Mutating a minibinder against the molybdopterin synthase catalytic subunit

The target is the catalytic subunit of molybdopterin synthase, an enzyme of molybdenum cofactor biosynthesis. The site spans helices, strands and loops, and mixes exposed aromatic and aliphatic side chains with charged ones. The binder has 67 residues and meets it with strands and loops. All structures and binding effects described here come from computation rather than measurement.

Target sequence: MSLEQVTKADQPATDDDAMLVRVQREDFSIDEELKRVRRRSKRIGGIAMFLGTARDRSKGKDVDGITFEHYEGMAQKKLREIRERAIKDFGVIEVLVLHRYGEITIGENIVLIIAAAEHRAEAFRACQWAIDELKQITPIWKLEHTPEGEVWVEEHP

Starting binder sequence: MEFTATVDGVEYRAFAQPRPGSDEYLALLVLPDKPPDSNEFKLGLARRDGDGFELVEVFYSSTARVQ

Modelled complex:
């Protein structure tokens, strides 16, 4: 099976599911994404969130800006996998996973994970697991813009 | 666009994708005995070489969880 065949087979289950996992250039509204998750169920009693933002320093040096690149198709597929596994393995009600790409200004949003569950314990566990898994299996990486040029960063965001 | 690449004597299936604003391509490398969407992969840069591609460098290797 080719890479194209695997990424084409990766489809969201519903229109609502399609909006819960995104790789996008555009910035996002935390409030709007929280509303999107909250309307999934009245049984939600706890929500945990991770928001990653662009910092002005990395490894002891100044960073003027960041560009995120991704392997198109596969990045989306991996984020969807993370959502599905987080829901299944932690028994949470919903997980939203959103990662930006392109040029990002210092202080701007990069990544948002929202885990919503009946109770807080599983929400926190799912959220932490999801961001850790994202950093390990997702073909999304950053180039840091320094005064001397662009530098590939080994670690994912 | 699929090609074959060798890294440190190991053969990989490689998949090239255009990189915006560059003559180089992004290459996703997976071991041939793994599915194309394996969580074990490498990322690199590739350059056109005739009708195919030549791997220029590898800049990332994934670390899938053991569990």

At the start, the binder's strands lie across target Tyr71, Pro139, Trp141 and Trp152, while its loop from Pro36 to Phe41 reaches the target's N-terminus, the helix carrying Lys77 and Lys78, and Ile137. Each trial makes a mutation in the template, meaning the best design so far, and is judged against it.

Trial 1 is p.Arg19Ile. Binder Arg19, in a loop, forms a salt bridge with target Glu69 and packs against it and Trp152. If we introduce p.Arg19Ile, the prediction is steady binding. Ile19 only grazes Trp152, but binder Leu26 picks up Glu69 and binder Gln17 hydrogen-bonds to the backbone of target His70. These adjustments may offset the lost salt bridge. The template stays as it is.

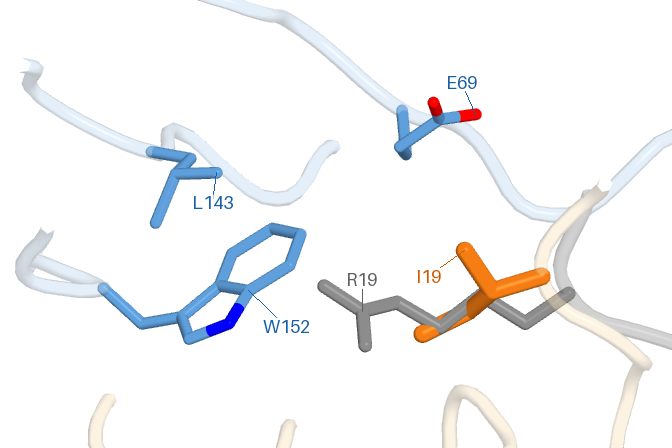
p.Arg19Ile near target Glu69, Leu143 and Trp152, with the old side chain gray, the new one orange and target residues blue. Only one of the repeated predictions is pictured each time, with dashes for its possible hydrogen bonds; the text goes by what most predictions agree on, which may be fewer bonds.

Trial 2 is p.Phe15Met, in the binder's second strand. Phe15 rests on target Leu3 and makes a backbone hydrogen bond to Tyr71. Probably, p.Phe15Met leaves the binder binding the target less tightly, going by the model. Met15 keeps the backbone bond but loses Leu3, as do binder Leu28 and Pro36. The likely cost is the loosening of this hydrophobic cluster at the target's N-terminus, and the mutation is dropped.

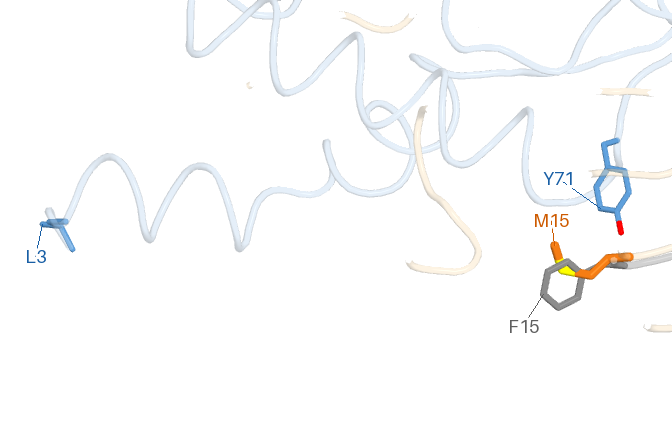
p.Phe15Met with target Leu3 and Tyr71.

Trial 3 is p.Phe41Tyr. Binder Phe41 is a loop residue lying against target Ile137 and Pro139. Binding-wise, the p.Phe41Tyr variant is predicted to be improved. Tyr41 keeps that packing and adds a hydrogen bond to the Ile137 backbone, while binder Thr63 gains a backbone bond with target Gln136. The hydroxyl seems to satisfy an exposed backbone group without giving up the ring's hydrophobic contact. This variant becomes the template.

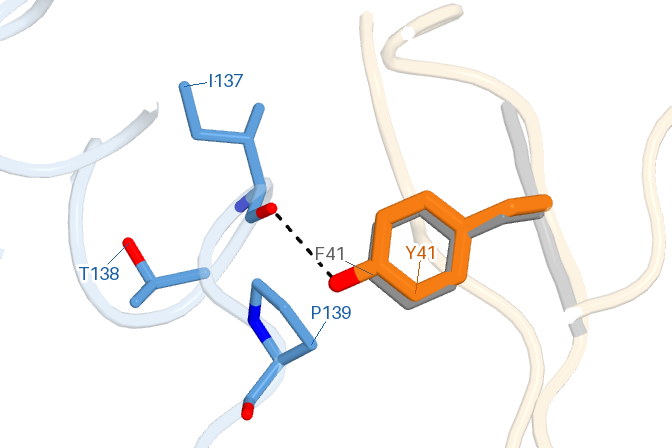
p.Phe41Tyr with target Ile137, Thr138 and Pro139.

Trial 4 is p.Ser38Ala. Binder Ser38, in the same loop, only brushes target Lys78. For the p.Ser38Ala variant, the modelled interface with the target binds no differently. Ala38 brushes Lys78 too, so the serine hydroxyl appears to contribute little. Binder Asn39 loses its hydrogen bond to target Glu81, and binder Tyr60 gains one to His156. The template keeps Ser38.

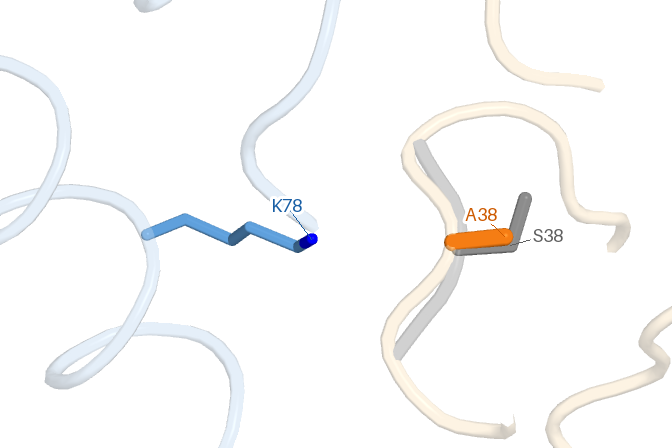
p.Ser38Ala beside target Lys78.

Trial 5 is p.Glu57Thr, in the binder's fifth strand, where Glu57 has only a glancing contact with target Trp152. If we introduce p.Glu57Thr, what we expect to see is tighter binding. Thr57 has no lasting target contact, and small gains and losses elsewhere do not clearly explain the result. Threonine favors strands and may steady the sheet, or removing a negative charge may help near the target's acidic C-terminal stretch. The template now carries p.Phe41Tyr/p.Glu57Thr.

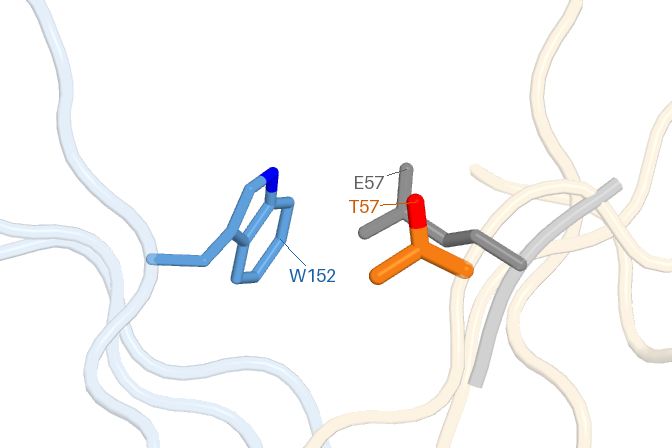
p.Glu57Thr near target Trp152.

Trial 6 is p.Glu54Val, in the same binder strand. Glu54 makes no persistent contact with the target. Probably, p.Glu54Val leaves the binder binding the target just as tightly, according to the prediction. Val54 is also out of reach, and the salt bridge from binder Arg65 to target Glu133 lapses at no apparent cost. Swapping a glutamate for a strand-favoring residue is evidently not enough everywhere. The mutation is not kept.

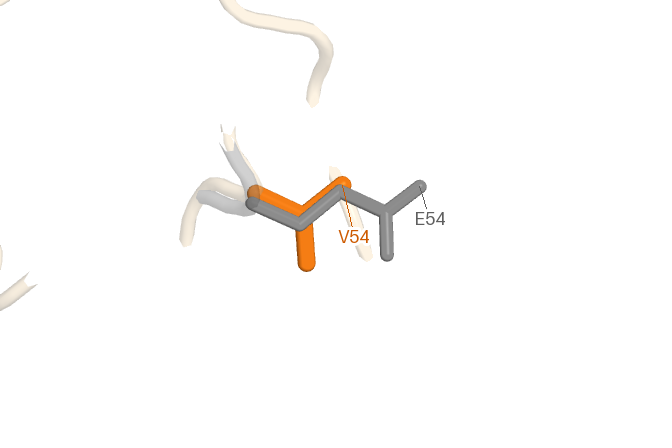
p.Glu54Val, with no target residue close enough to be drawn.

Trial 7 is p.Leu26Met. Binder Leu26, in the third strand, packs against target Glu69 and Trp141. Binding-wise, the p.Leu26Met variant is predicted to be severely impaired. Met26 still meets Trp141 but trades Glu69 for Trp152. Binder Arg19 stops packing on Glu69, and binder Gly44 loses its backbone hydrogen bond to Trp141. The longer, unbranched chain may disturb a close fit that branched leucine supports. The template keeps Leu26.

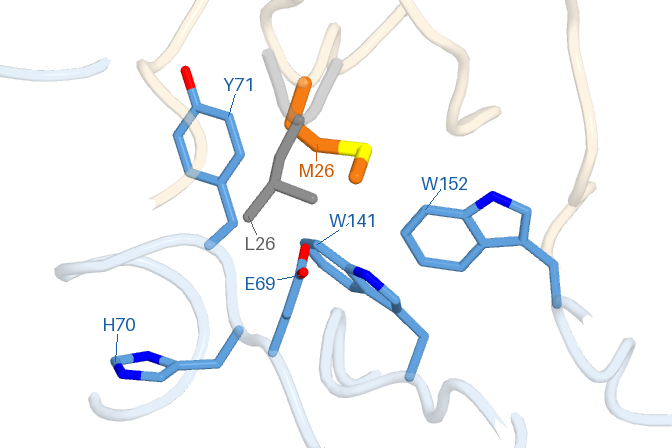
p.Leu26Met among target Glu69, His70, Tyr71, Trp141 and Trp152.

Trial 8 is p.Arg19Glu. In the current template, binder Arg19 still pairs with target Glu69 and lies against Trp152. For the p.Arg19Glu variant, the interface with the target is expected to bind far worse. No reliable bound arrangement emerges, so there are no new contacts to interpret. A carboxylate facing Glu69 would replace attraction with repulsion, which may contribute. The template is unchanged.

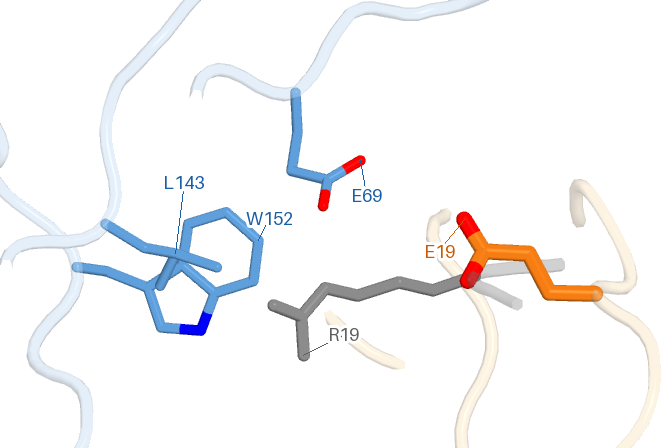
p.Arg19Glu with target Glu69, Leu143 and Trp152.

Trial 9 is p.Phe59Tyr. Binder Phe59, in the fifth strand, touches target Trp141, Trp152 and Glu154. If we introduce p.Phe59Tyr, the model shows steady binding. Tyr59 keeps Trp152 and Glu154 but lets go of Trp141. Unlike at binder position 41, the added hydroxyl finds no hydrogen-bond partner on the target, which may be why it brings no gain. Phe59 stays.

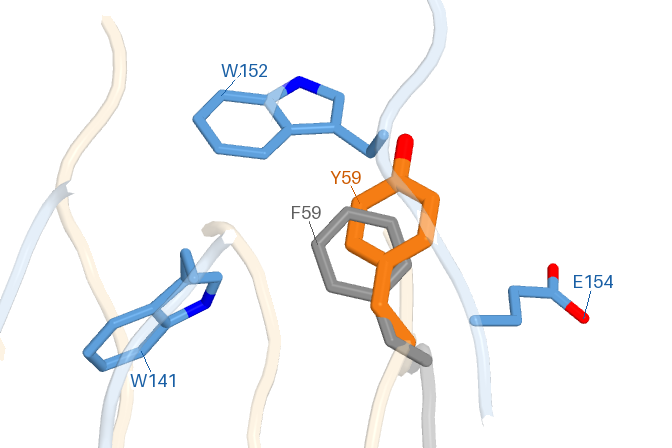
p.Phe59Tyr with target Trp141, Trp152 and Glu154.

Trial 10 is p.Arg19Met, which replaces the binder's partner for target Glu69 and Trp152 with a long, uncharged side chain. Probably, p.Arg19Met leaves the binder binding the target far less tightly, as the prediction again fails to place it with confidence. Repulsion cannot be the cause here, and loss of the salt bridge is an incomplete explanation, since isoleucine is tolerated in the starting design. Either side-chain shape matters, or the current template depends more on arginine. Arg19 is retained.

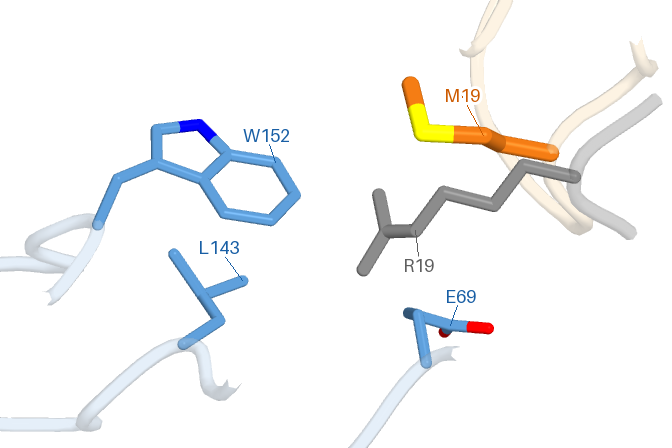
p.Arg19Met with target Glu69, Leu143 and Trp152.

Trial 11 is p.Leu43Lys. Binder Leu43, in the fourth strand, packs against target Pro139 and Trp141. Binding-wise, the p.Leu43Lys variant is computed to be improved. Lys43 gives up Pro139 but stays on Trp141 and hydrogen-bonds to the backbone of Ile140, and binder Leu28 now reaches Trp141 as well. Lysine plausibly suits this spot because its carbon chain can lie on the ring while its amine reaches a backbone carbonyl. The template becomes p.Phe41Tyr/p.Leu43Lys/p.Glu57Thr.

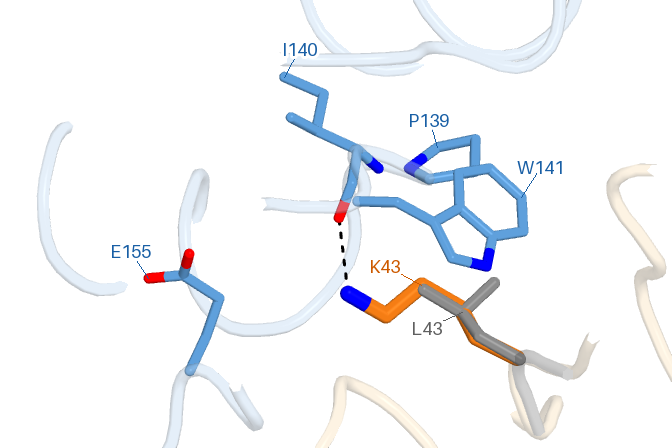
p.Leu43Lys with target Pro139, Ile140, Trp141 and Glu155.

Trial 12 is p.Asn39Tyr. Binder Asn39, a loop residue, hydrogen-bonds to target Lys78 and Glu81 and touches Ile137. For the p.Asn39Tyr variant, the predicted interface with the target binds much worse. Tyr39 lies instead against Val6, Met74 and Lys77, with a backbone bond to Lys78, and binder Pro36 comes away from target Ser2 and Leu3. The ring seems too bulky for the polar niche that asparagine fills, displacing the loop. The mutation is discarded.

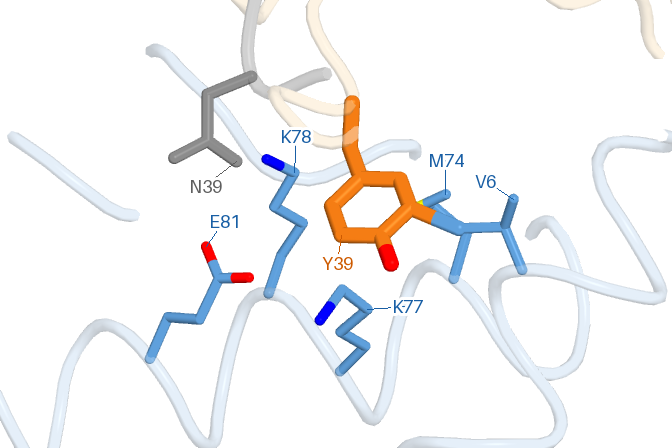
p.Asn39Tyr with target Val6, Met74, Lys77, Lys78 and Glu81, the old binder laid onto the new pose.

Trial 13 is p.Ala16Asp. Binder Ala16, in the second strand, is only just in contact with target Tyr71. If we introduce p.Ala16Asp, what we expect is steady binding. Asp16 makes a backbone hydrogen bond to Tyr71, and nothing shifts elsewhere. Its carboxylate finds no target partner, suggesting that the side chain matters little here. The template keeps Ala16.

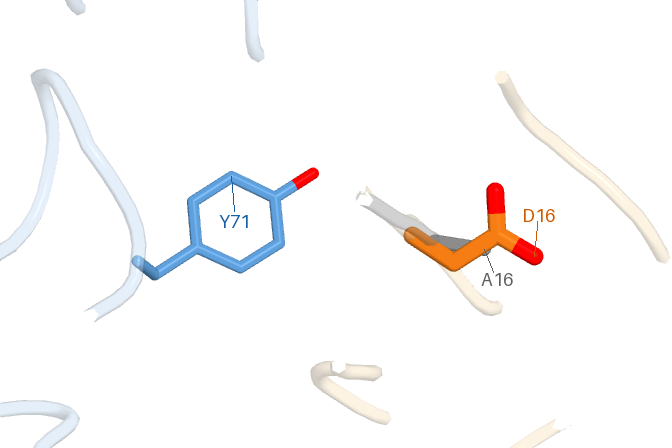
p.Ala16Asp beside target Tyr71.

Trial 14 is p.Phe15Lys. In this template, binder Phe15 packs against target Leu3 alone. Probably, p.Phe15Lys leaves the binder binding the target less tightly, on the computed evidence. Lys15 lies on Tyr71 instead, binder Pro36 loses target Ser2 and Leu3, and binder Asp37 loses Val6. A charged side chain is a poor cover for leucine, and as in trial 2, release of the target's N-terminus is the likely cost. Phe15 stays.

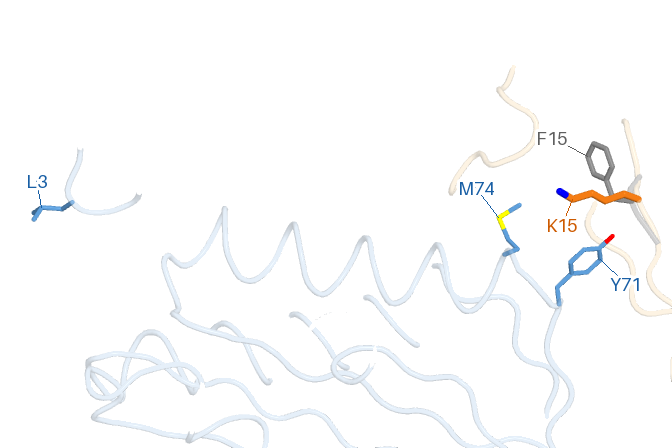
p.Phe15Lys with target Leu3, Tyr71 and Met74.

Trial 15 is p.Ala16Pro, at the binder strand position that skims target Tyr71. Binding-wise, the p.Ala16Pro variant is modelled as unchanged. Pro16 skims Tyr71 too, binder Phe15 regains its backbone bond to that residue, and binder Leu28 loses Trp141. Proline lacks an amide hydrogen and often disrupts strands, so its acceptance suggests a forgiving position. It is not carried forward.

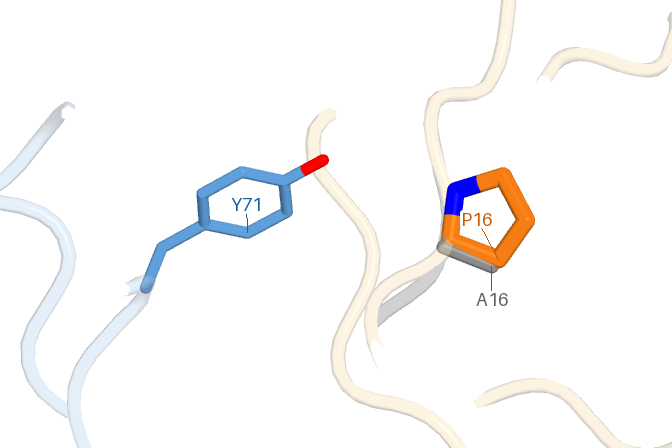
p.Ala16Pro beside target Tyr71.

Trial 16 is p.Glu24Ser. Binder Glu24 sits in a loop at the fringe of target Trp152. For the p.Glu24Ser variant, the interface with the target is predicted to bind no differently. Ser24 has no stable target contact. Binder Gln17 and Leu26 pick up target His70, while binder Arg65 drifts near the like-charged Arg85. Position 24 appears too peripheral to matter much, and the template stands.

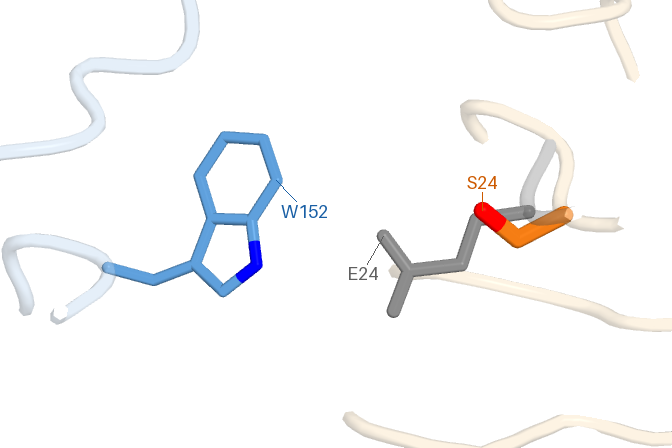
p.Glu24Ser near target Trp152.

Trial 17 is p.Ser61Tyr. Binder Ser61, in a loop, lies against target Glu154 and His156. If we introduce p.Ser61Tyr, the computed result is steady binding. Tyr61 reaches Gln136 and Pro157 instead, apparently exchanging one set of edge contacts for another of similar worth. The template keeps Ser61.

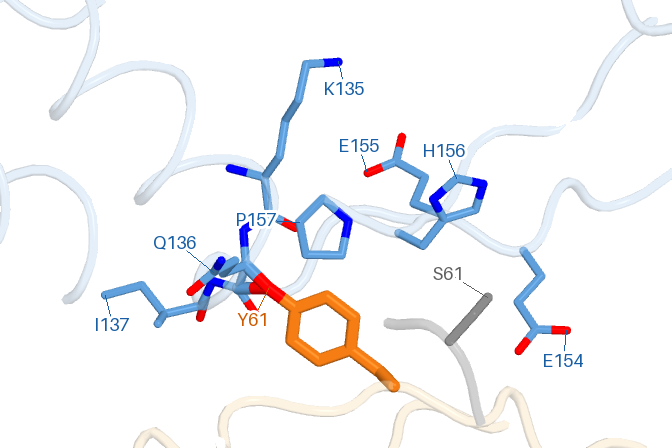
p.Ser61Tyr among target Gln136, Glu154, His156, Pro157 and their neighbors.

Trial 18 is p.Phe15His, which puts a smaller, more polar ring where binder Phe15 meets target Leu3. Probably, p.Phe15His leaves the binder binding the target just as tightly, by the model's estimate. His15 stays on Leu3, and binder Asn39 adds packing against target Lys78. A flat ring seems able to preserve the Leu3 contact even with nitrogen in it. The template is unchanged.

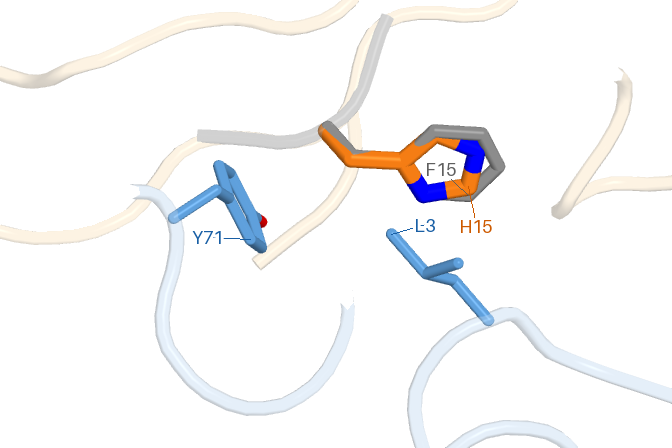
p.Phe15His with target Leu3 and Tyr71.

Trial 19 is p.Phe15Met, now in the triple-mutant template, where binder Phe15 rests on target Leu3. Binding-wise, the p.Phe15Met variant is predicted to be unchanged. Unlike in trial 2, Met15 holds on to Leu3, although binder Pro36 loses target Ser2 and binder Asp37 loses Val6. Across the variants at position 15, the outcome follows whether Leu3 stays covered, and for methionine that appears to depend on the rest of the binder. Phe15 is kept.

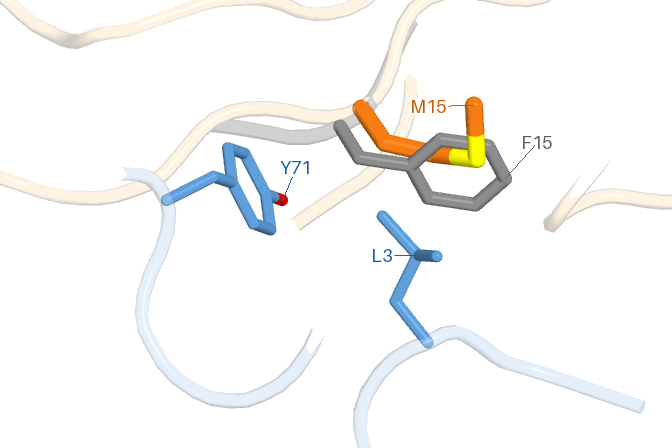
p.Phe15Met with target Leu3 and Tyr71.

The best design overall is p.Phe41Tyr/p.Leu43Lys/p.Glu57Thr. It has a confidently modelled interface and is predicted to bind far better than the starting design.

Final binder sequence: MEFTATVDGVEYRAFAQPRPGSDEYLALLVLPDKPPDSNEYKKGLARRDGDGFELVTVFYSSTARVQ

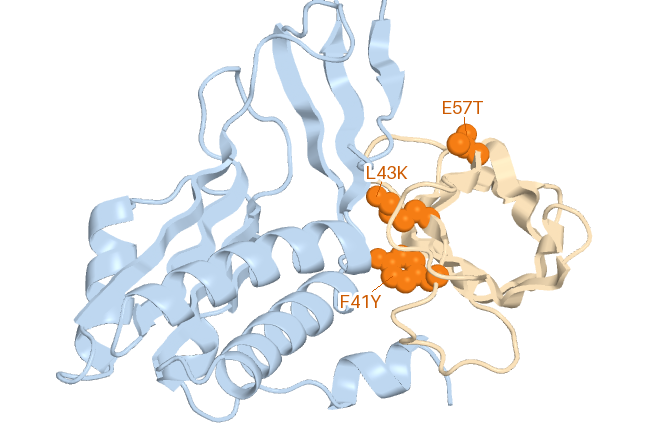
The whole final complex, with the target pale blue, the binder pale orange and the side chains that differ from the start as orange spheres.

The predictions favor a binder that covers the target's hydrophobic surface from Ile137 to Trp141 while hydrogen-bonding to the backbone alongside it. Tyrosine at binder position 41 and lysine at 43 each do both jobs. Around them, the favored residues are branched leucine at 26 against target Glu69 and Trp141, arginine at 19 against Glu69 and Trp152, and small, polar asparagine at 39 by Lys78 and Glu81. Position 15 needs a side chain that stays on target Leu3, as phenylalanine and histidine do, and position 59 accepts either phenylalanine or tyrosine against Trp152. Threonine is preferred to glutamate at 57, for reasons the contacts leave open.

The predictions argue against glutamate or methionine at binder position 19, methionine at 26, a bulky ring at 39 and lysine at 15, where methionine is also unreliable. Binder positions 16, 24, 38, 54 and 61 tolerate the substitutions tried but gain nothing from them.